Scientist: A phenylalanine stands out at this site on chorismate mutase from Sandaracinus amylolyticus, its ring set among aliphatic and charged side chains. The design facing it is an 83-residue minibinder.

The target sequence is: MSTDSLAELRRRIDEADLALLEALAARRRAVLAIADVKRRHGIAVIQPDRFLALVNDRIATGLSLGLSPAFVQTLFERIHEQAIADQLGVVCSEERASK

The starting binder is: SRYRRIRVEIEEYRDGDVVRYRVVVDEGGREREYVYAVSARMELAVRKVRMLLRLLRRMPHAAEYIIRGLGDAVEEYKRRERQ

This is the structural model for those sequences.
Amino acid sequence: MSTDSLAELRRRIDEADLALLEALAARRRAVLAIADVKRRHGIAVIQPDRFLALVNDRIATGLSLGLSPAFVQTLFERIHEQAIADQLGVVCSEERASK
Amino acid sequence: SRYRRIRVEIEEYRDGDVVRYRVVVDEGGREREYVYAVSARMELAVRKVRMLLRLLRRMPHAAEYIIRGLGDAVEEYKRRERQ
């Protein structure tokens, strides 16, 4: 079988997507741990300089990997927004008590 | 649900080179108003403010934290503009 078959190429995409989701899950676990530390020590969840530094750094890294700066910016904006939501969930835990 | 008692209103408008926001949070009849201004030239700053406002609509029960973060962000971006 040719390694360049359409089915084989789609399988490679599926594998990359799984790896991406696993990395996002690991990232989320770290975000939740950071949020717990912030809650216990009274550190602000939203720190405004973090976003600018993060996006600019990821654009530079993505460029070295052949990824579009515009794409990487949009991607990490959504990732950062979700990370803030996750941290807010931790610090507002009484609203998240299971019902 | 507790979340039904919190109302959020957000108004954004352009005033020359400044994007202005009026944000109203009403929790059980206690209404509070917040105003922010961000340079339109600081695109990532405007995107961050809009991000926090989306979170405010989505998670109004976290308003105390989000409003604090909005204030801190706008102040930081004003400092960066002066540099």

Colleague: All the structures and outcomes here are computed rather than measured, so real binding may differ. Initially, the binder's first helix lies across that phenylalanine, target F51, and target E77, H80 and E81. The following loop and second helix cover target L88, and that helix continues past target P48 and L52. Each variant is compared with the parent, the best design so far.

Scientist: Should L52V with Y77D be avoided?

Colleague: Yes, predicted binding drops. In the first helix, binder L52 rests against target I46, whereas valine only grazes I84. In the second, Y77 hydrogen-bonds to the target P48 backbone and touches target L52; aspartate loses both and brings a negative charge near target D49. Either mutation could be responsible.

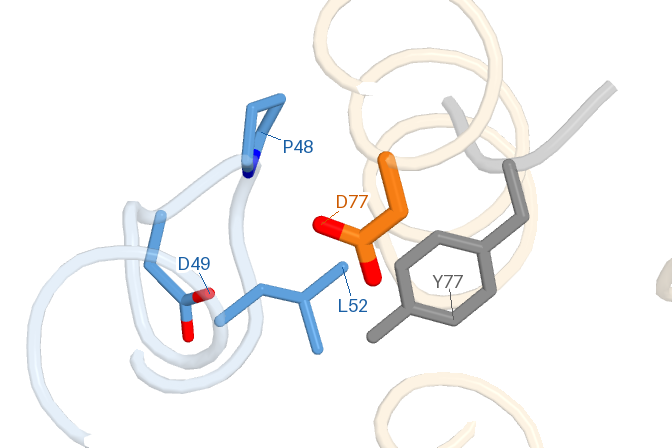
Y77D near target P48, D49 and L52, with the old side chain gray, the new one orange and target residues blue. The close-ups each come from a single predicted structure, whose polar contacts are dashed; a bond that most other predictions lack is treated as absent in the text.

Scientist: What happens to binding if we go with R47N?

Colleague: It's predicted to be roughly unchanged, so the parent stays. This first-helix arginine forms a salt bridge with target E77, and asparagine hydrogen-bonds to the same glutamate. A neutral polar partner seems sufficient.

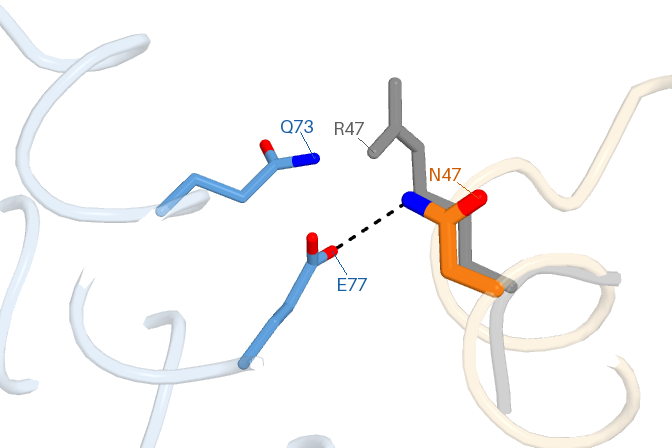
R47N beside target Q73 and E77.

Scientist: Does M59R sacrifice binding strength?

Colleague: Yes, modelled strength falls. Binder M59, in the loop, lies against target A85 and L88, while arginine keeps only A85. A charged tip probably suits this nonpolar patch poorly.

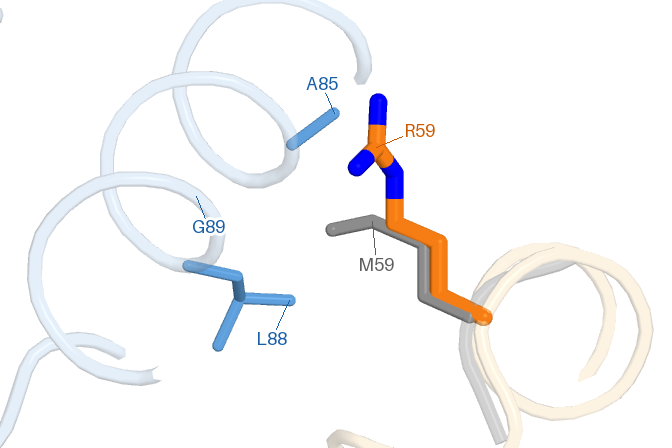
M59R with target A85, L88 and G89.

Scientist: I wonder how K48R with L55M affects recognition of the target.

Colleague: Predicted recognition suffers. Both sit in the first helix. Arginine keeps lysine's contacts with target F51 and H80 and adds a hydrogen bond to the Q47 backbone, while methionine adds target L88. However, binder M51 loses target F51, E77 and H80, so the longer side chains may disturb their neighbour.

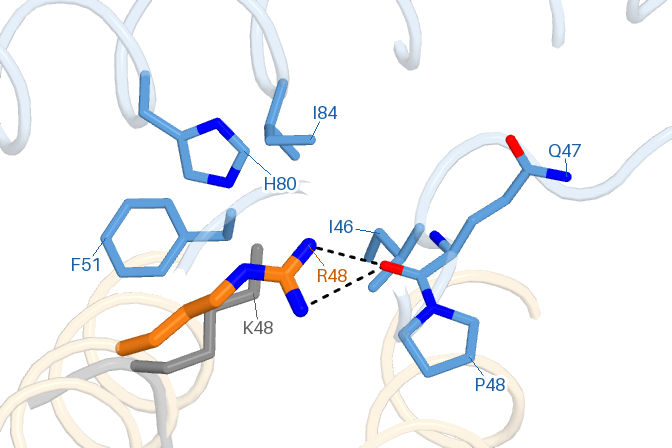
K48R among target Q47, F51 and H80.

Scientist: Will L52I let the binder engage the target more strongly?

Colleague: No, less strongly in the prediction. Isoleucine still meets target I46, but binder A62, D72 and R80 lose their contacts. Branching close to the backbone may alter how the helices sit.

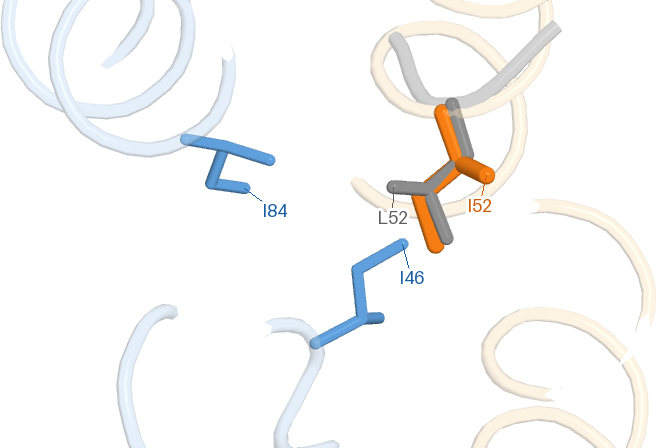
L52I next to target I46 and I84.

Scientist: Should K48Y be avoided?

Colleague: No, it boosts predicted binding, and this variant becomes the parent. Lysine touches target F51 and hydrogen-bonds to H80. Tyrosine gives up that bond but nestles against target I46, P48 and F51. A broad ring likely fills this hydrophobic hollow better than a thin, charged chain.

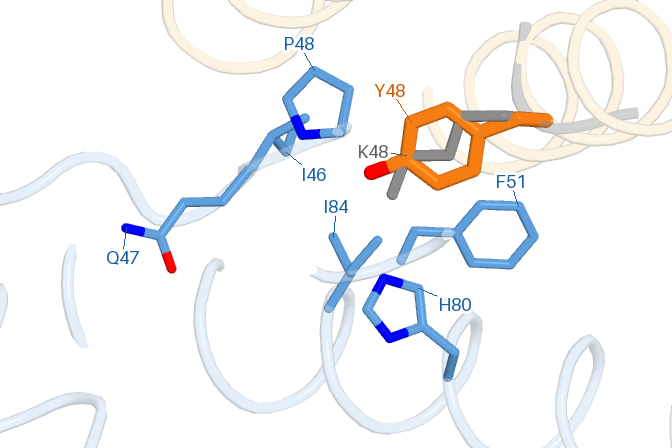
K48Y among target I46, P48, F51 and H80.

Scientist: What happens if we go with M59V and Y65L?

Colleague: Computed binding gets weaker. Valine in the loop no longer reaches target A85 or L88. In the second helix, leucine keeps target L88 and C92 but loses V91 and tyrosine's hydrogen bond to E95. Shorter reach at either position could explain it.

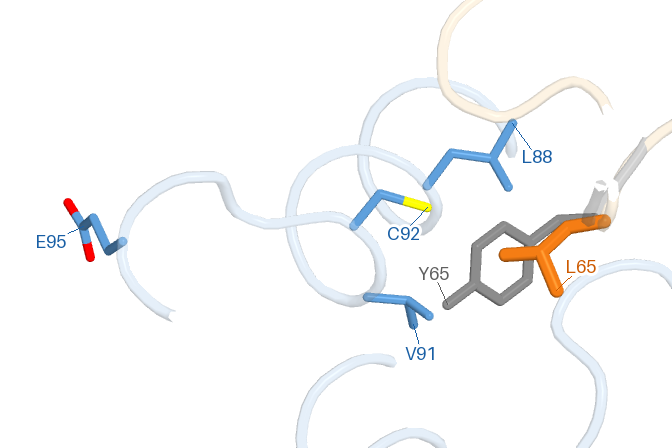
Y65L with target L88, V91, C92 and E95.

Scientist: Does H61W sacrifice binding strength?

Colleague: No, predicted strength is preserved. Tryptophan at this loop position keeps target C92 and adds R96, to no evident benefit, so the parent retains histidine.

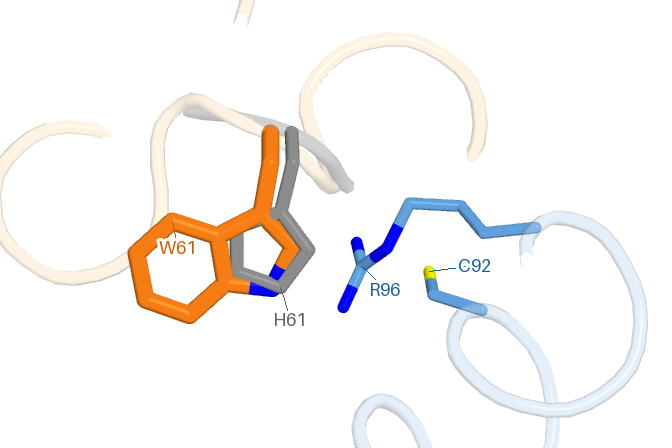
H61W beside target C92 and R96.

Scientist: Could you help me understand the effect of R47M with A73R on recognition?

Colleague: It suffers badly in the prediction. Methionine touches target F51, Q73 and E77 but cannot pair with the glutamate's charge or donate a hydrogen bond as asparagine does. In the second helix, A73 fits against target P48, whereas arginine finds no stable partner. The two losses can't be separated.

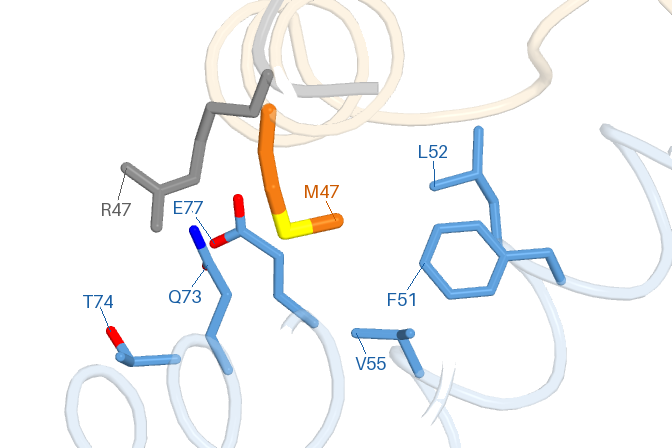
R47M near target F51, Q73 and E77.

Scientist: Will Y65V with Y77F let the binder engage more strongly?

Colleague: No, far less strongly, as modelled. Binder Y65 covers target L88, V91 and C92, and Y77 covers target P48 and L52. Neither replacement holds a lasting contact, and the binder shifts on the target, perhaps because its second helix is released at both positions.

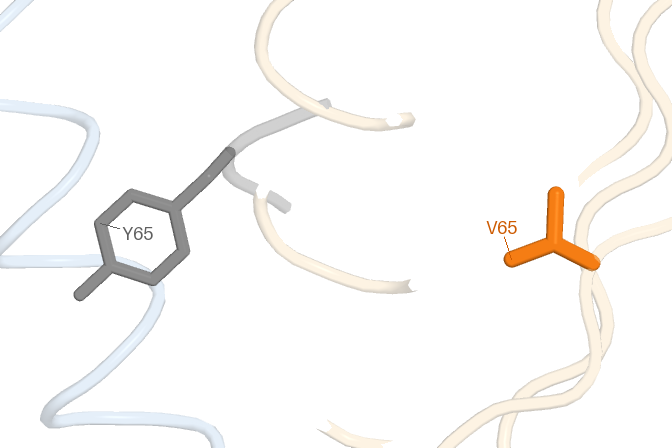
Y65V, with the old binder laid onto the new pose and no target residue close enough to draw.

Scientist: Should Y65E with Y77F be avoided?

Colleague: No, predicted binding improves, and both mutations pass into the parent. Glutamate keeps target L88 but leaves V91, C92 and E95 for the target loop, where it lies against V45 and hydrogen-bonds to its backbone. Binder F77 retains target L52, and Y48 gains a hydrogen bond to target H80. The previous variant also has Y77F, so glutamate clearly outdoes valine here, plausibly because its carboxylate can accept a backbone hydrogen bond. What Y77F contributes alone is unknown.

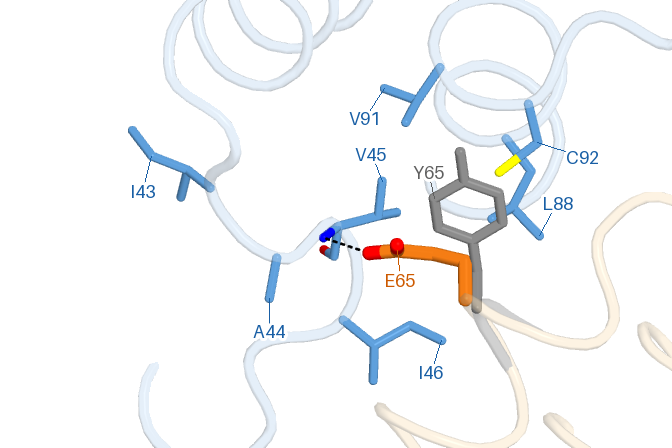
Y65E with target A44, V45, I46 and L88.

Scientist: What happens to binding with A62H and R68L?

Colleague: It's expected to weaken. Histidine in the loop touches target L88 and C92 just as alanine does, while leucine in the second helix loses arginine's contact with target A44. That loss or histidine's bulk may be the cause.

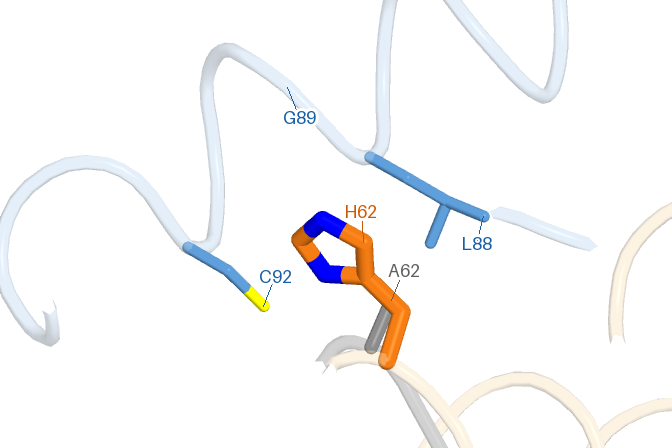
A62H against target L88, G89 and C92.

Scientist: Does R5D with R57L sacrifice strength?

Colleague: No, computed strength holds, and the parent stays. Binder position 5, in a loop, and position 57, in the first helix, have no persistent contact with the target before or after.

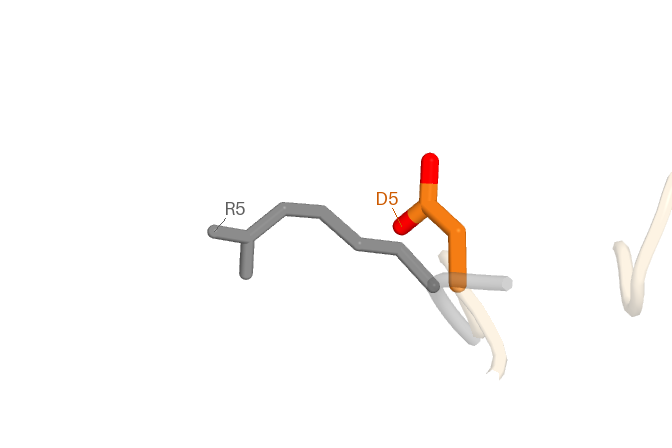
R5D, with no target residue near enough to show.

Scientist: I wonder what Y48R with R68S does to recognition.

Colleague: Predicted recognition suffers greatly. Arginine at 48 keeps target F51 and the hydrogen bond to H80 but loses I46 and P48, while serine lets go of target A44. The H80 bond apparently can't make up for the lost packing.

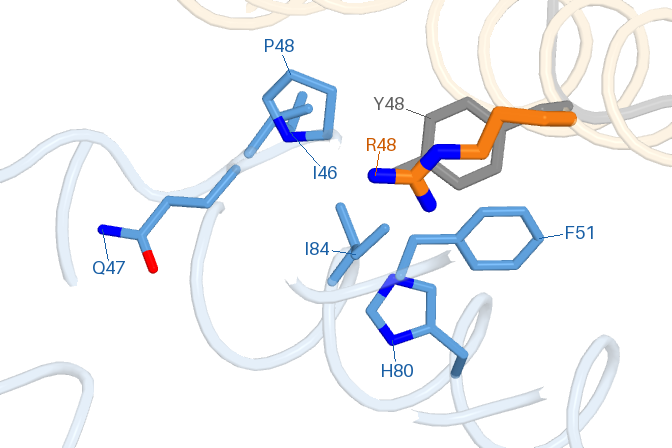
Y48R among target I46, P48, F51 and H80.

Scientist: Will L44M make the binder engage more strongly?

Colleague: No, about as strongly in the prediction, so leucine stays. This first-helix position keeps target L52 and trades F51 for Q73, seemingly an even exchange.

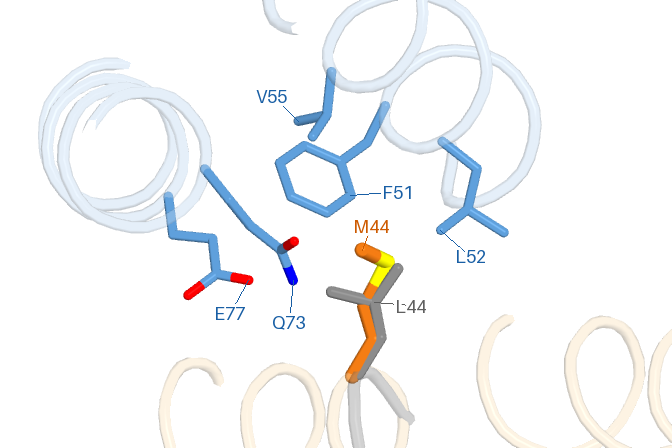
L44M near target F51, L52 and Q73.

Scientist: Should Y48P with E65G be avoided?

Colleague: Yes, modelled binding drops sharply. Proline retains only target F51, and glycine loses target V45 and L88, merely brushing I46. Both residues also tend to destabilise helices, which may add to the cost.

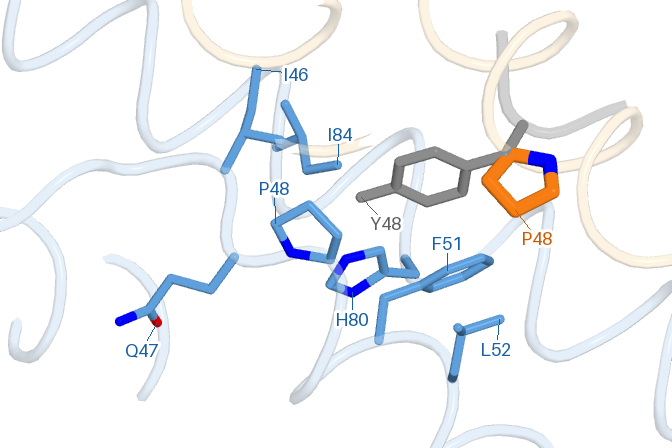
Y48P with target I46, P48, F51 and H80.

Scientist: What happens if we go with L44F and A73Y?

Colleague: Predicted binding gets weaker. The rings keep the old partners, target F51 and L52 for position 44 and target P48 for position 73. Binder R80 gains a salt bridge to target D49, but binder M51, D72 and F77 lose contacts. The extra bulk may prop the surfaces apart.

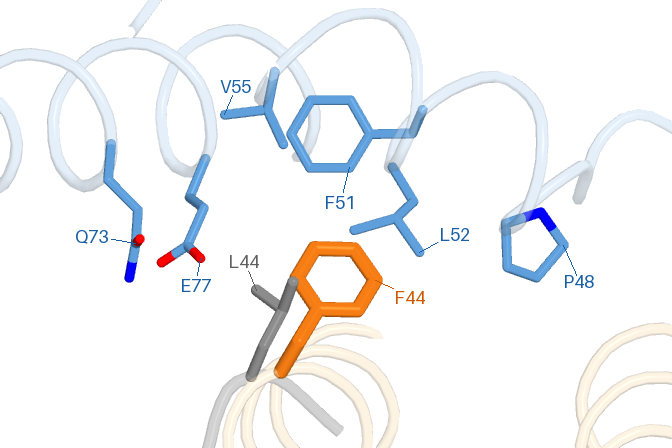
L44F beside target P48, F51 and L52.

Scientist: Does Y48H with E65Y sacrifice strength?

Colleague: Yes, predicted strength is lost. Histidine's smaller ring keeps target P48 and F51 but misses I46 and H80. Tyrosine at 65 returns to target V91, C92 and E95, abandoning V45. Both mutations withdraw from the same target loop, which may explain the decline.

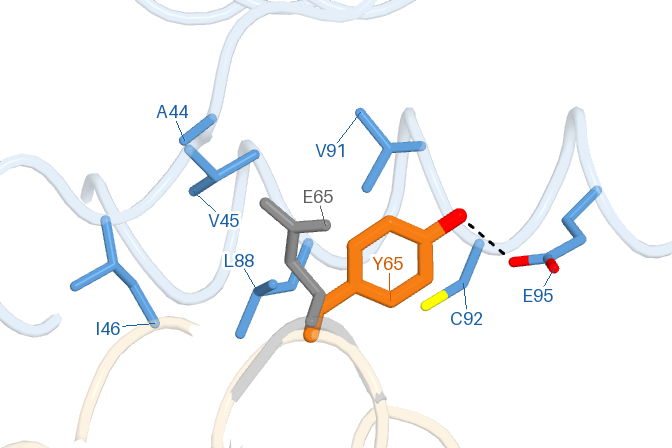
E65Y with target V45, L88, V91, C92 and E95.

Scientist: Help me understand how Y48F affects recognition.

Colleague: It looks essentially the same in the prediction, and the parent keeps tyrosine. Phenylalanine holds target I46, P48 and F51, adds I84 and loses H80. That suggests the ring matters more than the hydroxyl's hydrogen bond.

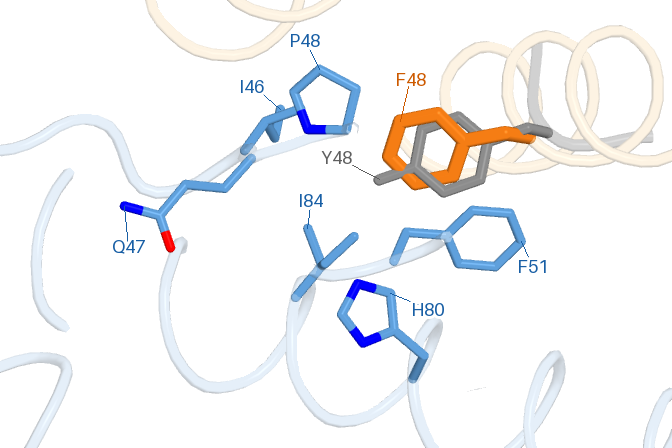
Y48F among target I46, P48, F51, H80 and I84.

Scientist: Which design comes out best overall?

Colleague: The one carrying K48Y, Y65E and Y77F. It is predicted to bind far better than the start, and its interface is modelled with confidence.

Its sequence is: SRYRRIRVEIEEYRDGDVVRYRVVVDEGGREREYVYAVSARMELAVRYVRMLLRLLRRMPHAAEEIIRGLGDAVEEFKRRERQ

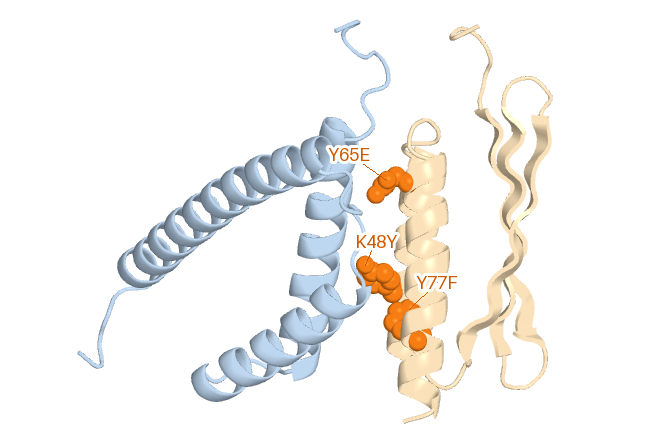
The final complex, with the target pale blue, the binder pale orange and side chains that differ from the start as orange spheres.

Scientist: So what does this target want from a binder?

Colleague: The predictions favor tyrosine or phenylalanine at binder position 48, against target I46, P48 and F51. They also favor glutamate at 65, reaching the target V45 backbone, though it appears only alongside binder F77, which rests on target L52.

Around these, they favor nonpolar side chains of the appropriate shape: leucine at binder 52 against target I46, methionine at 59 over target A85 and L88, and leucine or methionine at 44. Binder M51 and L55 cover target E81 and I84. The target's glutamates have polar partners, arginine or asparagine at binder 47 for E77 and binder R54 for E81, although R54 is never varied.

The predictions argue against isoleucine at 52 and arginine at 59. With less certainty, because the mutations come in pairs, they also discourage bulk at 62 and 73, replacing R68, an acid at 77 near target D49, and proline at 48 or valine or glycine at 65.